# Mutating a nanobody against Bacillus phosphoribosylaminoimidazole synthetase

The target is Bacillus phosphoribosylaminoimidazole synthetase, possibly a single domain of it: MKVKCITNLGDTFSEGLLKQGYNRDSIINLEIYKEYVVYGISSLDGELDYLILGESEKLPSWYPAELFEVSNPLQPLEWYFADHEQSKATTIEYIWGYKELALNDRHALGLMERVNKDIEIFLKRKAEIDEFEE

The starting binder is a nanobody (VHH): QVQLVESGGGMVQPGGSLRLSCAASGFTFNNYLMSWVRRAPGKGPEWVSYIYIGGKFKIYADSVKGRFTISRDNAKNTLYLQMNSLKPEDTALYYCARRPSGGGDDKDYWGQGTQVTVSS

Predicted structure:
Amino acid sequence: MKVKCITNLGDTFSEGLLKQGYNRDSIINLEIYKEYVVYGISSLDGELDYLILGESEKLPSWYPAELFEVSNPLQPLEWYFADHEQSKATTIEYIWGYKELALNDRHALGLMERVNKDIEIFLKRKAEIDEFEE
Amino acid sequence: QVQLVESGGGMVQPGGSLRLSCAASGFTFNNYLMSWVRRAPGKGPEWVSYIYIGGKFKIYADSVKGRFTISRDNAKNTLYLQMNSLKPEDTALYYCARRPSGGGDDKDYWGQGTQVTVSS
């Protein structure tokens, strides 16, 4: 699945983004009109986010889906779905993505902690997904 | 100058509650992912929780999930940690940390910490 960035400026944010705590001075590490590979999708309060490796980033972040238009809607075949409504480890309600992202609720924390095992998992899945998107 | 000032620590009995606060200044608070880190006696740092810029997305370590709640008030430049059902193993120095968001200023910054002691 690929998405194209349509805004990266804080002064163009919707009321929904402002409600989420973004403001006019927010900095978004995305290039307008550039396509990005999506490594996962999450849902919280009916709002979608995409797991994207932004500009100059080595590890991915969740970006609001409203920053993008879908350019290739085909998702990878080996993605999993998980319902996390009963999880206490995250506020994310639903997630779609590679196995460890969807099924292991500690993986996202490991990425933020720069735990070598979780970085290696992400890099492997990134390579698989990038090949699918070629 | 980046400043992070933690408060709200103290002594509490097992099963008790505390609320930590972190006052942030010297940077645009709502552009940064924030976290709580703790250091128990004789141990290295352990990341406790993360909160994304918007305050909706929150991630917790297994050791605290279901007991701790991270939150932020972007209007007041303040990070919070509500700690419930405290255990002796939660005894640590708790730091507020500004994490890199994957771009911009890429260095971690943290304050002096606030002590939490859970004793029977």
């Amino acid at each position: 699945m690929k998405v194209k960035c349509i805004t990266n400026l804080g002064d163009t944010f919707s009321e929904g983004l402002l409600k989420q705590g973004y403001n006019r001075d927010s900095i978004i590490n995305l290039e307008i009109y550039k396509e990005y590979v999506v490594y996962g999708i999450s849902s919280l309060d009916g709002e979608l986010d995409y797991l994207i490796l932004g500009e100059s980033e080595k590890l991915p972040s969740w970006y609001p889906a409203e920053l993008f238009e879908v350019s290739n809607p085909l998702q990878p075949l080996e993605w999993y779905f998980a319902d996390h409504e009963q999880s206490k480890a995250t506020t994310i309600e639903y997630i779609w993505g590679y196995k460890e992202l969807a099924l292991n609720d500690r993986h996202a924390l490991g990425l933020m902690e720069r735990v070598n095992k979780d970085i290696e998992i992400f890099l492997k899945r990134k390579a698989e997904i990038d090949e699918f998107e070629e | 100058q980046v400043q992070l000032v933690e408060s709200g620590g103290g002594m509490v009995q097992p099963g008790g509650s505390l609320r930590l606060s972190c006052a942030a200044s010297g940077f645009t608070f709502n552009n940064y992912l924030m976290s709580w880190v703790r250091r128990a006696p004789g141990k290295g740092p352990e990341w406790v929780s993360y909160i994304y810029i918007g305050g909706k997305f929150k991630i917790y370590a297994d050791s605290v999930k279901g007991r701790f709640t991270i939150s932020r008030d972007n209007a007041k430049n303040t990070l919070y940690l509500q700690m419930n059902s405290l255990k002796p193993e939660d005894t640590a120095l708790y730091y507020c940390a500004r994490r890199p968001s994957g771009g911009g200023d890429d260095k971690d910054y943290w304050g002096q910490g606030t002590q939490v002691t859970v004793s029977s």

The target site spans helices, strands and loops. It offers hydrophobic side chains (Leu59, Trp62, Ile92, Met112), acids (Glu47, Asp49, Glu57, Glu113) and bases (Arg106, Arg114).

All structures and binding outcomes here come from computation, not experiment. Numbering is sequential along each chain and follows no antibody scheme. The starting nanobody has no reliable modelled position on the target.

## Variant 1: K56E and K58Y

Replacing two CDR2 lysines with glutamate and tyrosine makes predicted binding weaker. The loop loses positive charge, but without a reliable pose no contact explains the result.

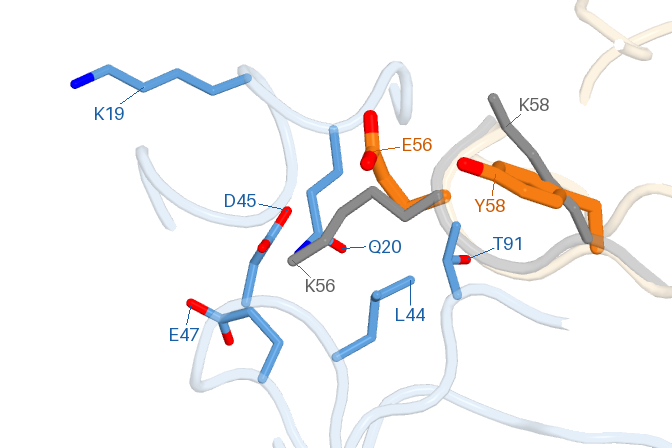
K56E and K58Y, with old side chains gray, new ones orange and target residues, including Gln20, Glu47 and Thr91, blue. In every panel, a dashed line is a polar contact in that particular model; the discussion ignores those that don't recur across predictions.

## Variant 2: K56G

With K56G, predicted affinity is about unchanged. Glycine removes the side chain and frees the backbone, yet placement stays uncertain.

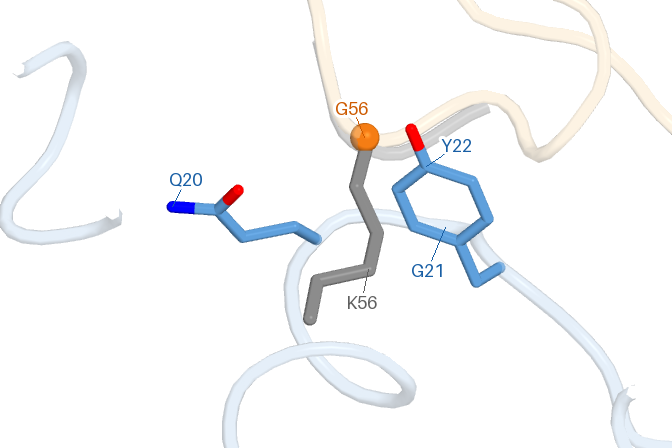
K56G near target Gln20, Gly21 and Tyr22, with the old binder laid onto the new pose.

## Variant 3: K56A and F57Q

Together, K56A and F57Q are computed to be roughly neutral. Removing a charge and an aromatic ring from CDR2 leaves the pose unresolved.

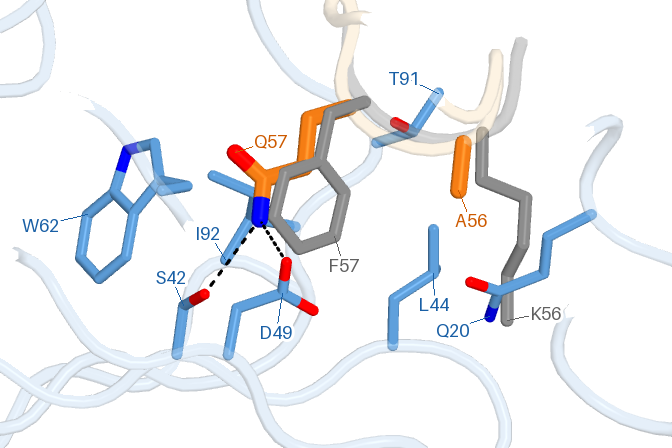
K56A and F57Q near target Gln20, Trp62 and Ile92.

## Variant 4: N31H and K58Y

When N31H in CDR1 accompanies K58Y, predicted affinity falls. There is still no trustworthy pose. Both weaker variants share K58Y, although neither isolates it.

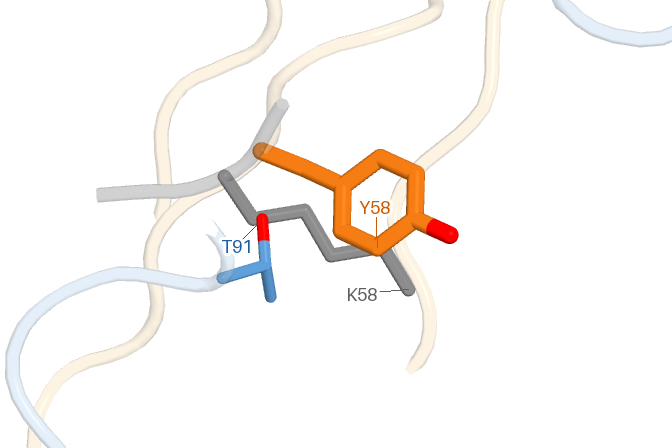
K58Y beside target Thr91.

## Variant 5: F57N and D108W

Pairing F57N with D108W in CDR3 is computed to be unfavorable. One ring gives way to an amide while another replaces an acid, but the complex is too uncertain to interpret. The starting nanobody remains the best design so far.

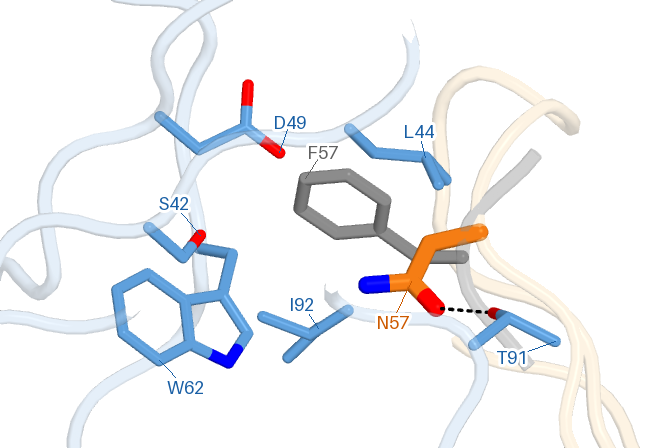
F57N near target Asp49, Trp62 and Ile92.

## Variant 6: F57I and S101L

With F57I and S101L, predicted binding is far stronger, and a credible pose emerges. Binder Ile57 rests against target Trp62 and Ile92, while Leu101 in CDR3 meets target Ser61 and Tyr63. Both aliphatic side chains plausibly bury surface, though their contributions cannot be separated. Both are carried forward.

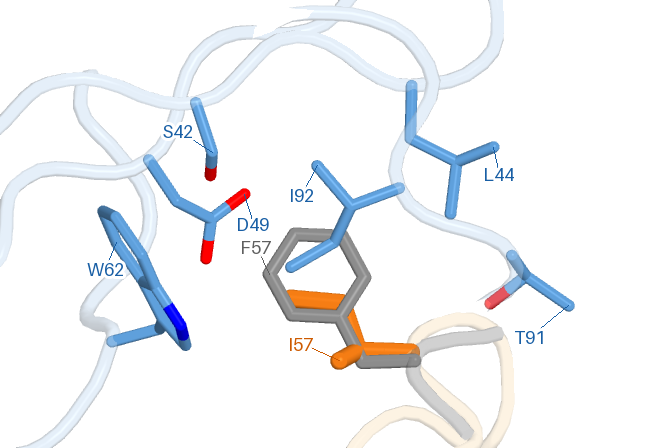
F57I near target Asp49, Trp62 and Ile92.

## Variant 7: P100S

P100S in CDR3 makes predicted affinity rise. Proline only grazes target Arg114, whereas serine hydrogen-bonds to it through the binder's backbone. Binder Leu101 trades target Ser61 for Glu57 and gains a backbone bond to target Lys58. Removing the rigid ring probably lets the loop settle differently. Ser100 joins the best design so far, the new basis for comparison.

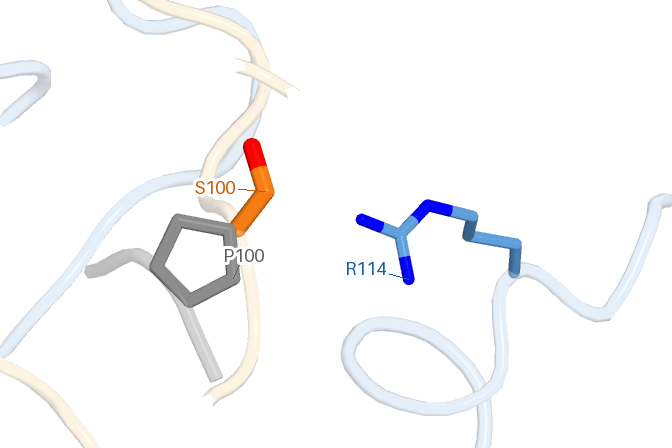
P100S beside target Arg114.

## Variant 8: D108Y

After D108Y, predicted affinity falls sharply. Binder Asp108 forms a salt bridge with target Arg114; tyrosine merely brushes target Glu113. The bond from binder Ser100 also disappears, suggesting that the acid helps hold CDR3 against the arginine.

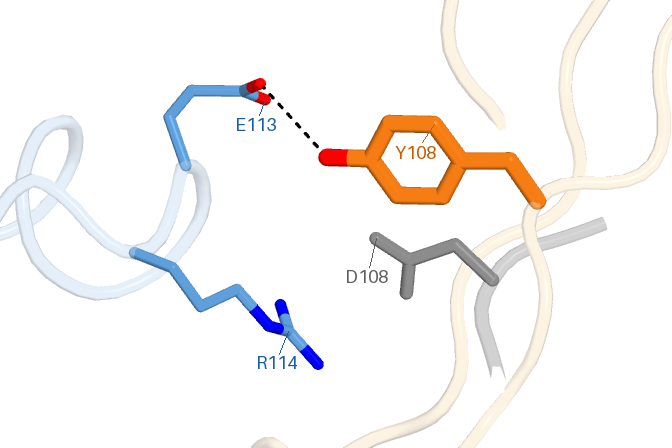
D108Y near target Glu113 and Arg114.

## Variant 9: L101Y

L101Y is computed to be strongly unfavorable. Leucine contacts target Glu57, Leu59 and Met112, and its backbone pairs with target Lys58 and Leu59. Tyrosine keeps some packing and bonds to the backbone of target Pro60, but loses that pairing. The larger ring may push the loop out of register.

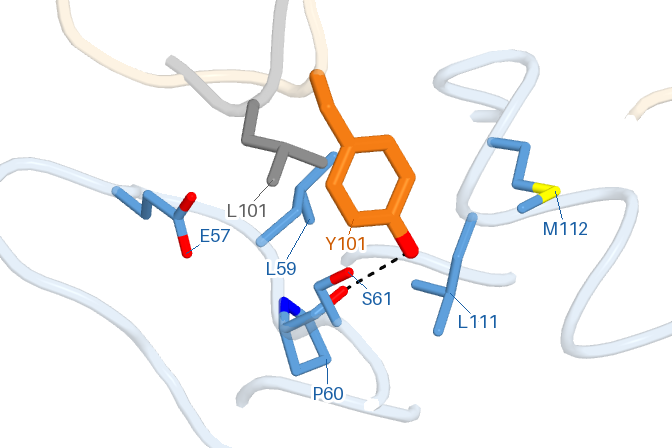
L101Y among target Glu57, Leu59, Pro60 and Met112.

## Variant 10: K58R and S100R

With arginine at binder positions 58 and 100, predicted binding is weaker. Arg58 keeps lysine's contacts with target Thr91 but loses the bond to target Thr90. Arg100 gives up serine's bond to target Arg114 and finds no stable partner. Either loss could matter.

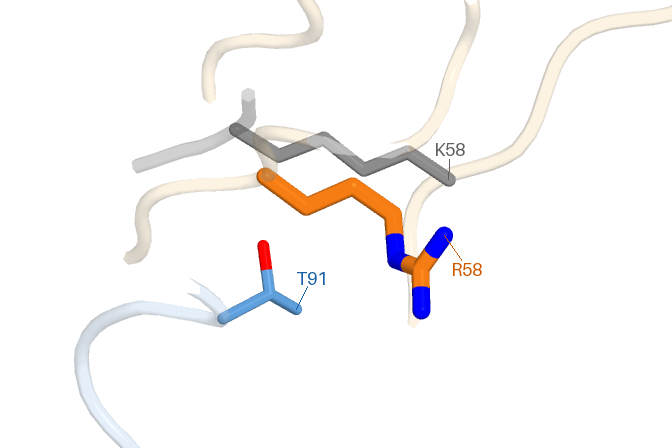
K58R beside target Thr91.

## Variant 11: N30M

N30M in CDR1 leaves predicted affinity about level. Hydrogen bonds to target Asn23 and Ser26 give way to packing against target Tyr22 and Ser26, apparently an even trade. The binder keeps Asn30.

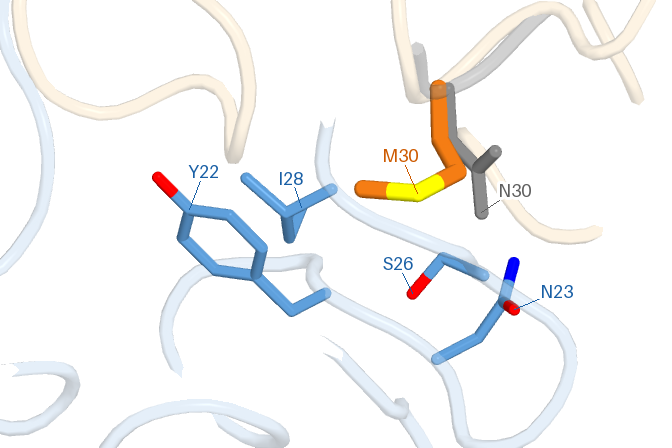
N30M near target Tyr22, Asn23 and Ser26.

## Variant 12: Y50W and D108Y

Combining Y50W in CDR2 with D108Y makes predicted affinity fall. Tryptophan retains tyrosine's hydrogen bond to target Glu113 and packing against target Met112, but loses that methionine's backbone bond and the contact with target Leu109. The salt bridge to target Arg114 is gone again. The drop is milder than with D108Y alone, so binder Trp50 may partly compensate.

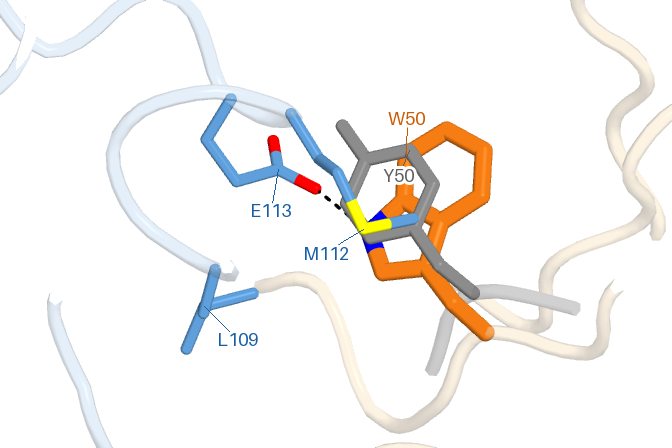
Y50W near target Leu109, Met112 and Glu113.

## Variant 13: N31D and R99A

For N31D with R99A, predicted binding is much weaker. Binder residue 31 shifts its hydrogen bond from the backbone of target Ile27 to target Ser26. In CDR3, alanine loses arginine's bond to the backbone of target Met112, and binder Leu101 loses its backbone pairing. The loop may need support at position 99, but neither mutation is isolated.

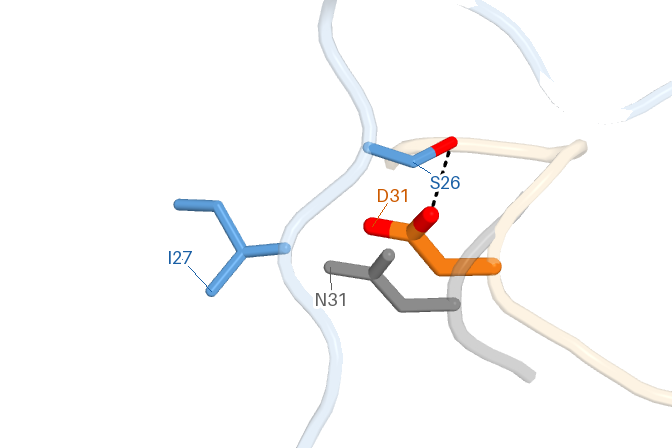
N31D beside target Ser26 and Ile27.

## Variant 14: R99F and G103R

The CDR3 pair R99F and G103R is computed to be about neutral and is not kept. Phenylalanine gives up arginine's hydrogen bond but lies against target Leu59, Met112 and Arg114, removing a close approach of positive charges. Binder Arg103 reaches target Asn29 and Glu57, where glycine makes little contact. Gains and losses may cancel.

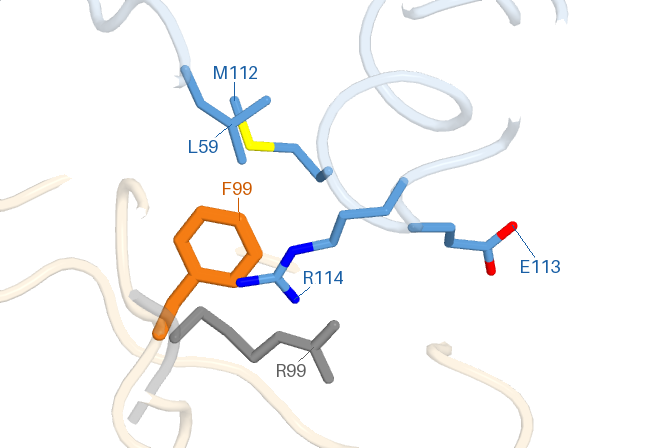
R99F near target Leu59, Met112 and Arg114.

## Variant 15: K58Y

With K58Y alone, predicted affinity falls steeply. Tyrosine preserves lysine's backbone bonds to target Thr90 and Thr91 and its packing against the latter, so the contacts do not explain the drop.

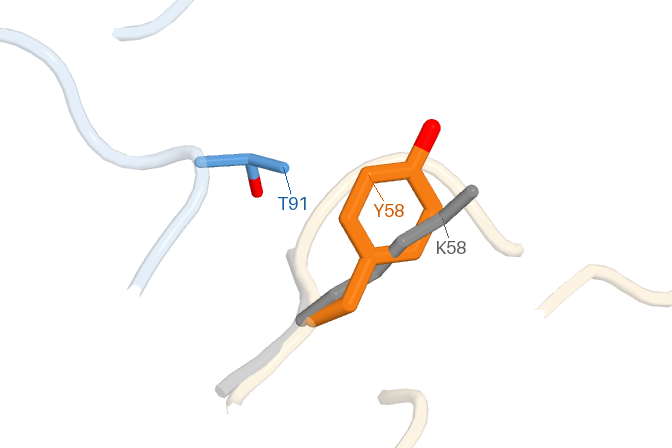
K58Y next to target Thr91.

## Variant 16: R99Y and S100I

R99Y and S100I leave predicted binding much the same and are not kept. The hydrogen bonds to target Met112 and Arg114 survive, the latter through the binder's backbone, which needs no serine hydroxyl. Binder Tyr99 adds packing against both, perhaps offset by binder Leu101 losing its packing against target Leu59 and Met112.

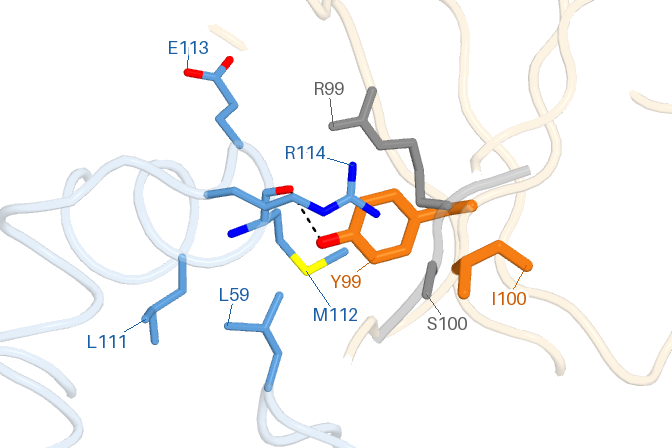
R99Y and S100I near target Leu59, Met112 and Arg114.

## Variant 17: Y50K and G103Y

Y50K with G103Y is computed to be highly unfavorable, and the pose becomes unreliable. Lysine may be a poor substitute for a ring lying against target Leu109 and Met112, or tyrosine may crowd CDR3 where glycine skims target Ser56 and Glu57.

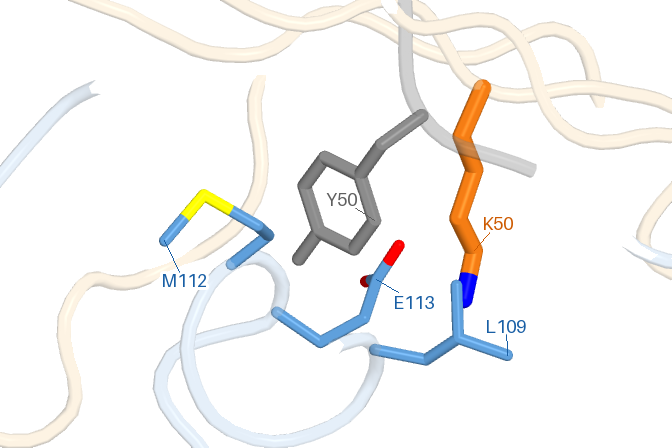
Y50K near target Leu109, Met112 and Glu113.

## Variant 18: S100W and L101F

With S100W and L101F, predicted binding is far weaker. Binder residue 100 exchanges its bond to target Arg114 for contact with target Glu57. Binder Phe101 lies against target Ser61 and Tyr63 without leucine's backbone pairing. Two adjacent rings probably displace the loop.

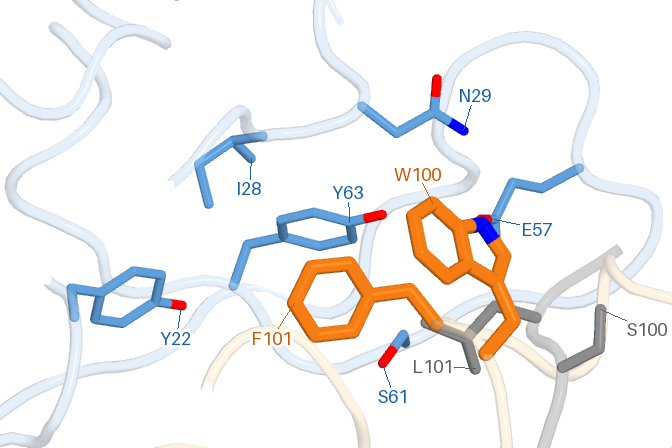
S100W and L101F near target Glu57, Ser61 and Tyr63, with the old binder laid onto the new pose.

## The final design: F57I, P100S and S101L

Variant 7 is the best overall, with far stronger predicted binding than the start and a moderately confident interface: QVQLVESGGGMVQPGGSLRLSCAASGFTFNNYLMSWVRRAPGKGPEWVSYIYIGGKIKIYADSVKGRFTISRDNAKNTLYLQMNSLKPEDTALYYCARRSLGGGDDKDYWGQGTQVTVSS

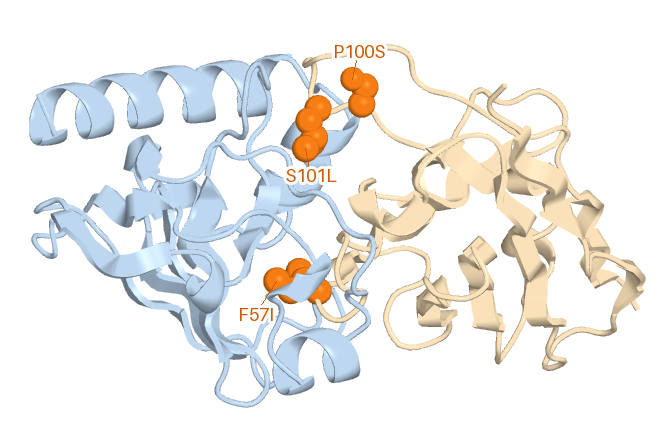
The final complex, with the target pale blue, the binder pale orange and the F57I, P100S and S101L side chains as orange spheres.

## What this target wants from a binder

The predictions favor aliphatic side chains at binder positions 57 and 101, introduced here as a pair: isoleucine against target Trp62 and Ile92, and leucine against target Leu59 and Met112. They also favor engaging target Arg114 through an acid at binder position 108 and the backbone at 100, where serine outperforms proline.

In the modelled interface, binder Tyr50 covers target Leu109 and Met112, binder Lys56 pairs with target Glu47 and Asp49, and framework Asp62 pairs with target Arg106. Binder position 30 accepts methionine, and 99 accepts aromatics in the combinations tried.

The predictions disfavor tyrosine at binder positions 58, 101 and 108. Evidence against Lys50, Ala99 and Arg100 or Trp100 in the binder is less direct, since each comes with a second mutation. More broadly, they favor keeping CDR3 paired with the backbone of target Lys58 and Leu59 over adding bulk that disturbs it.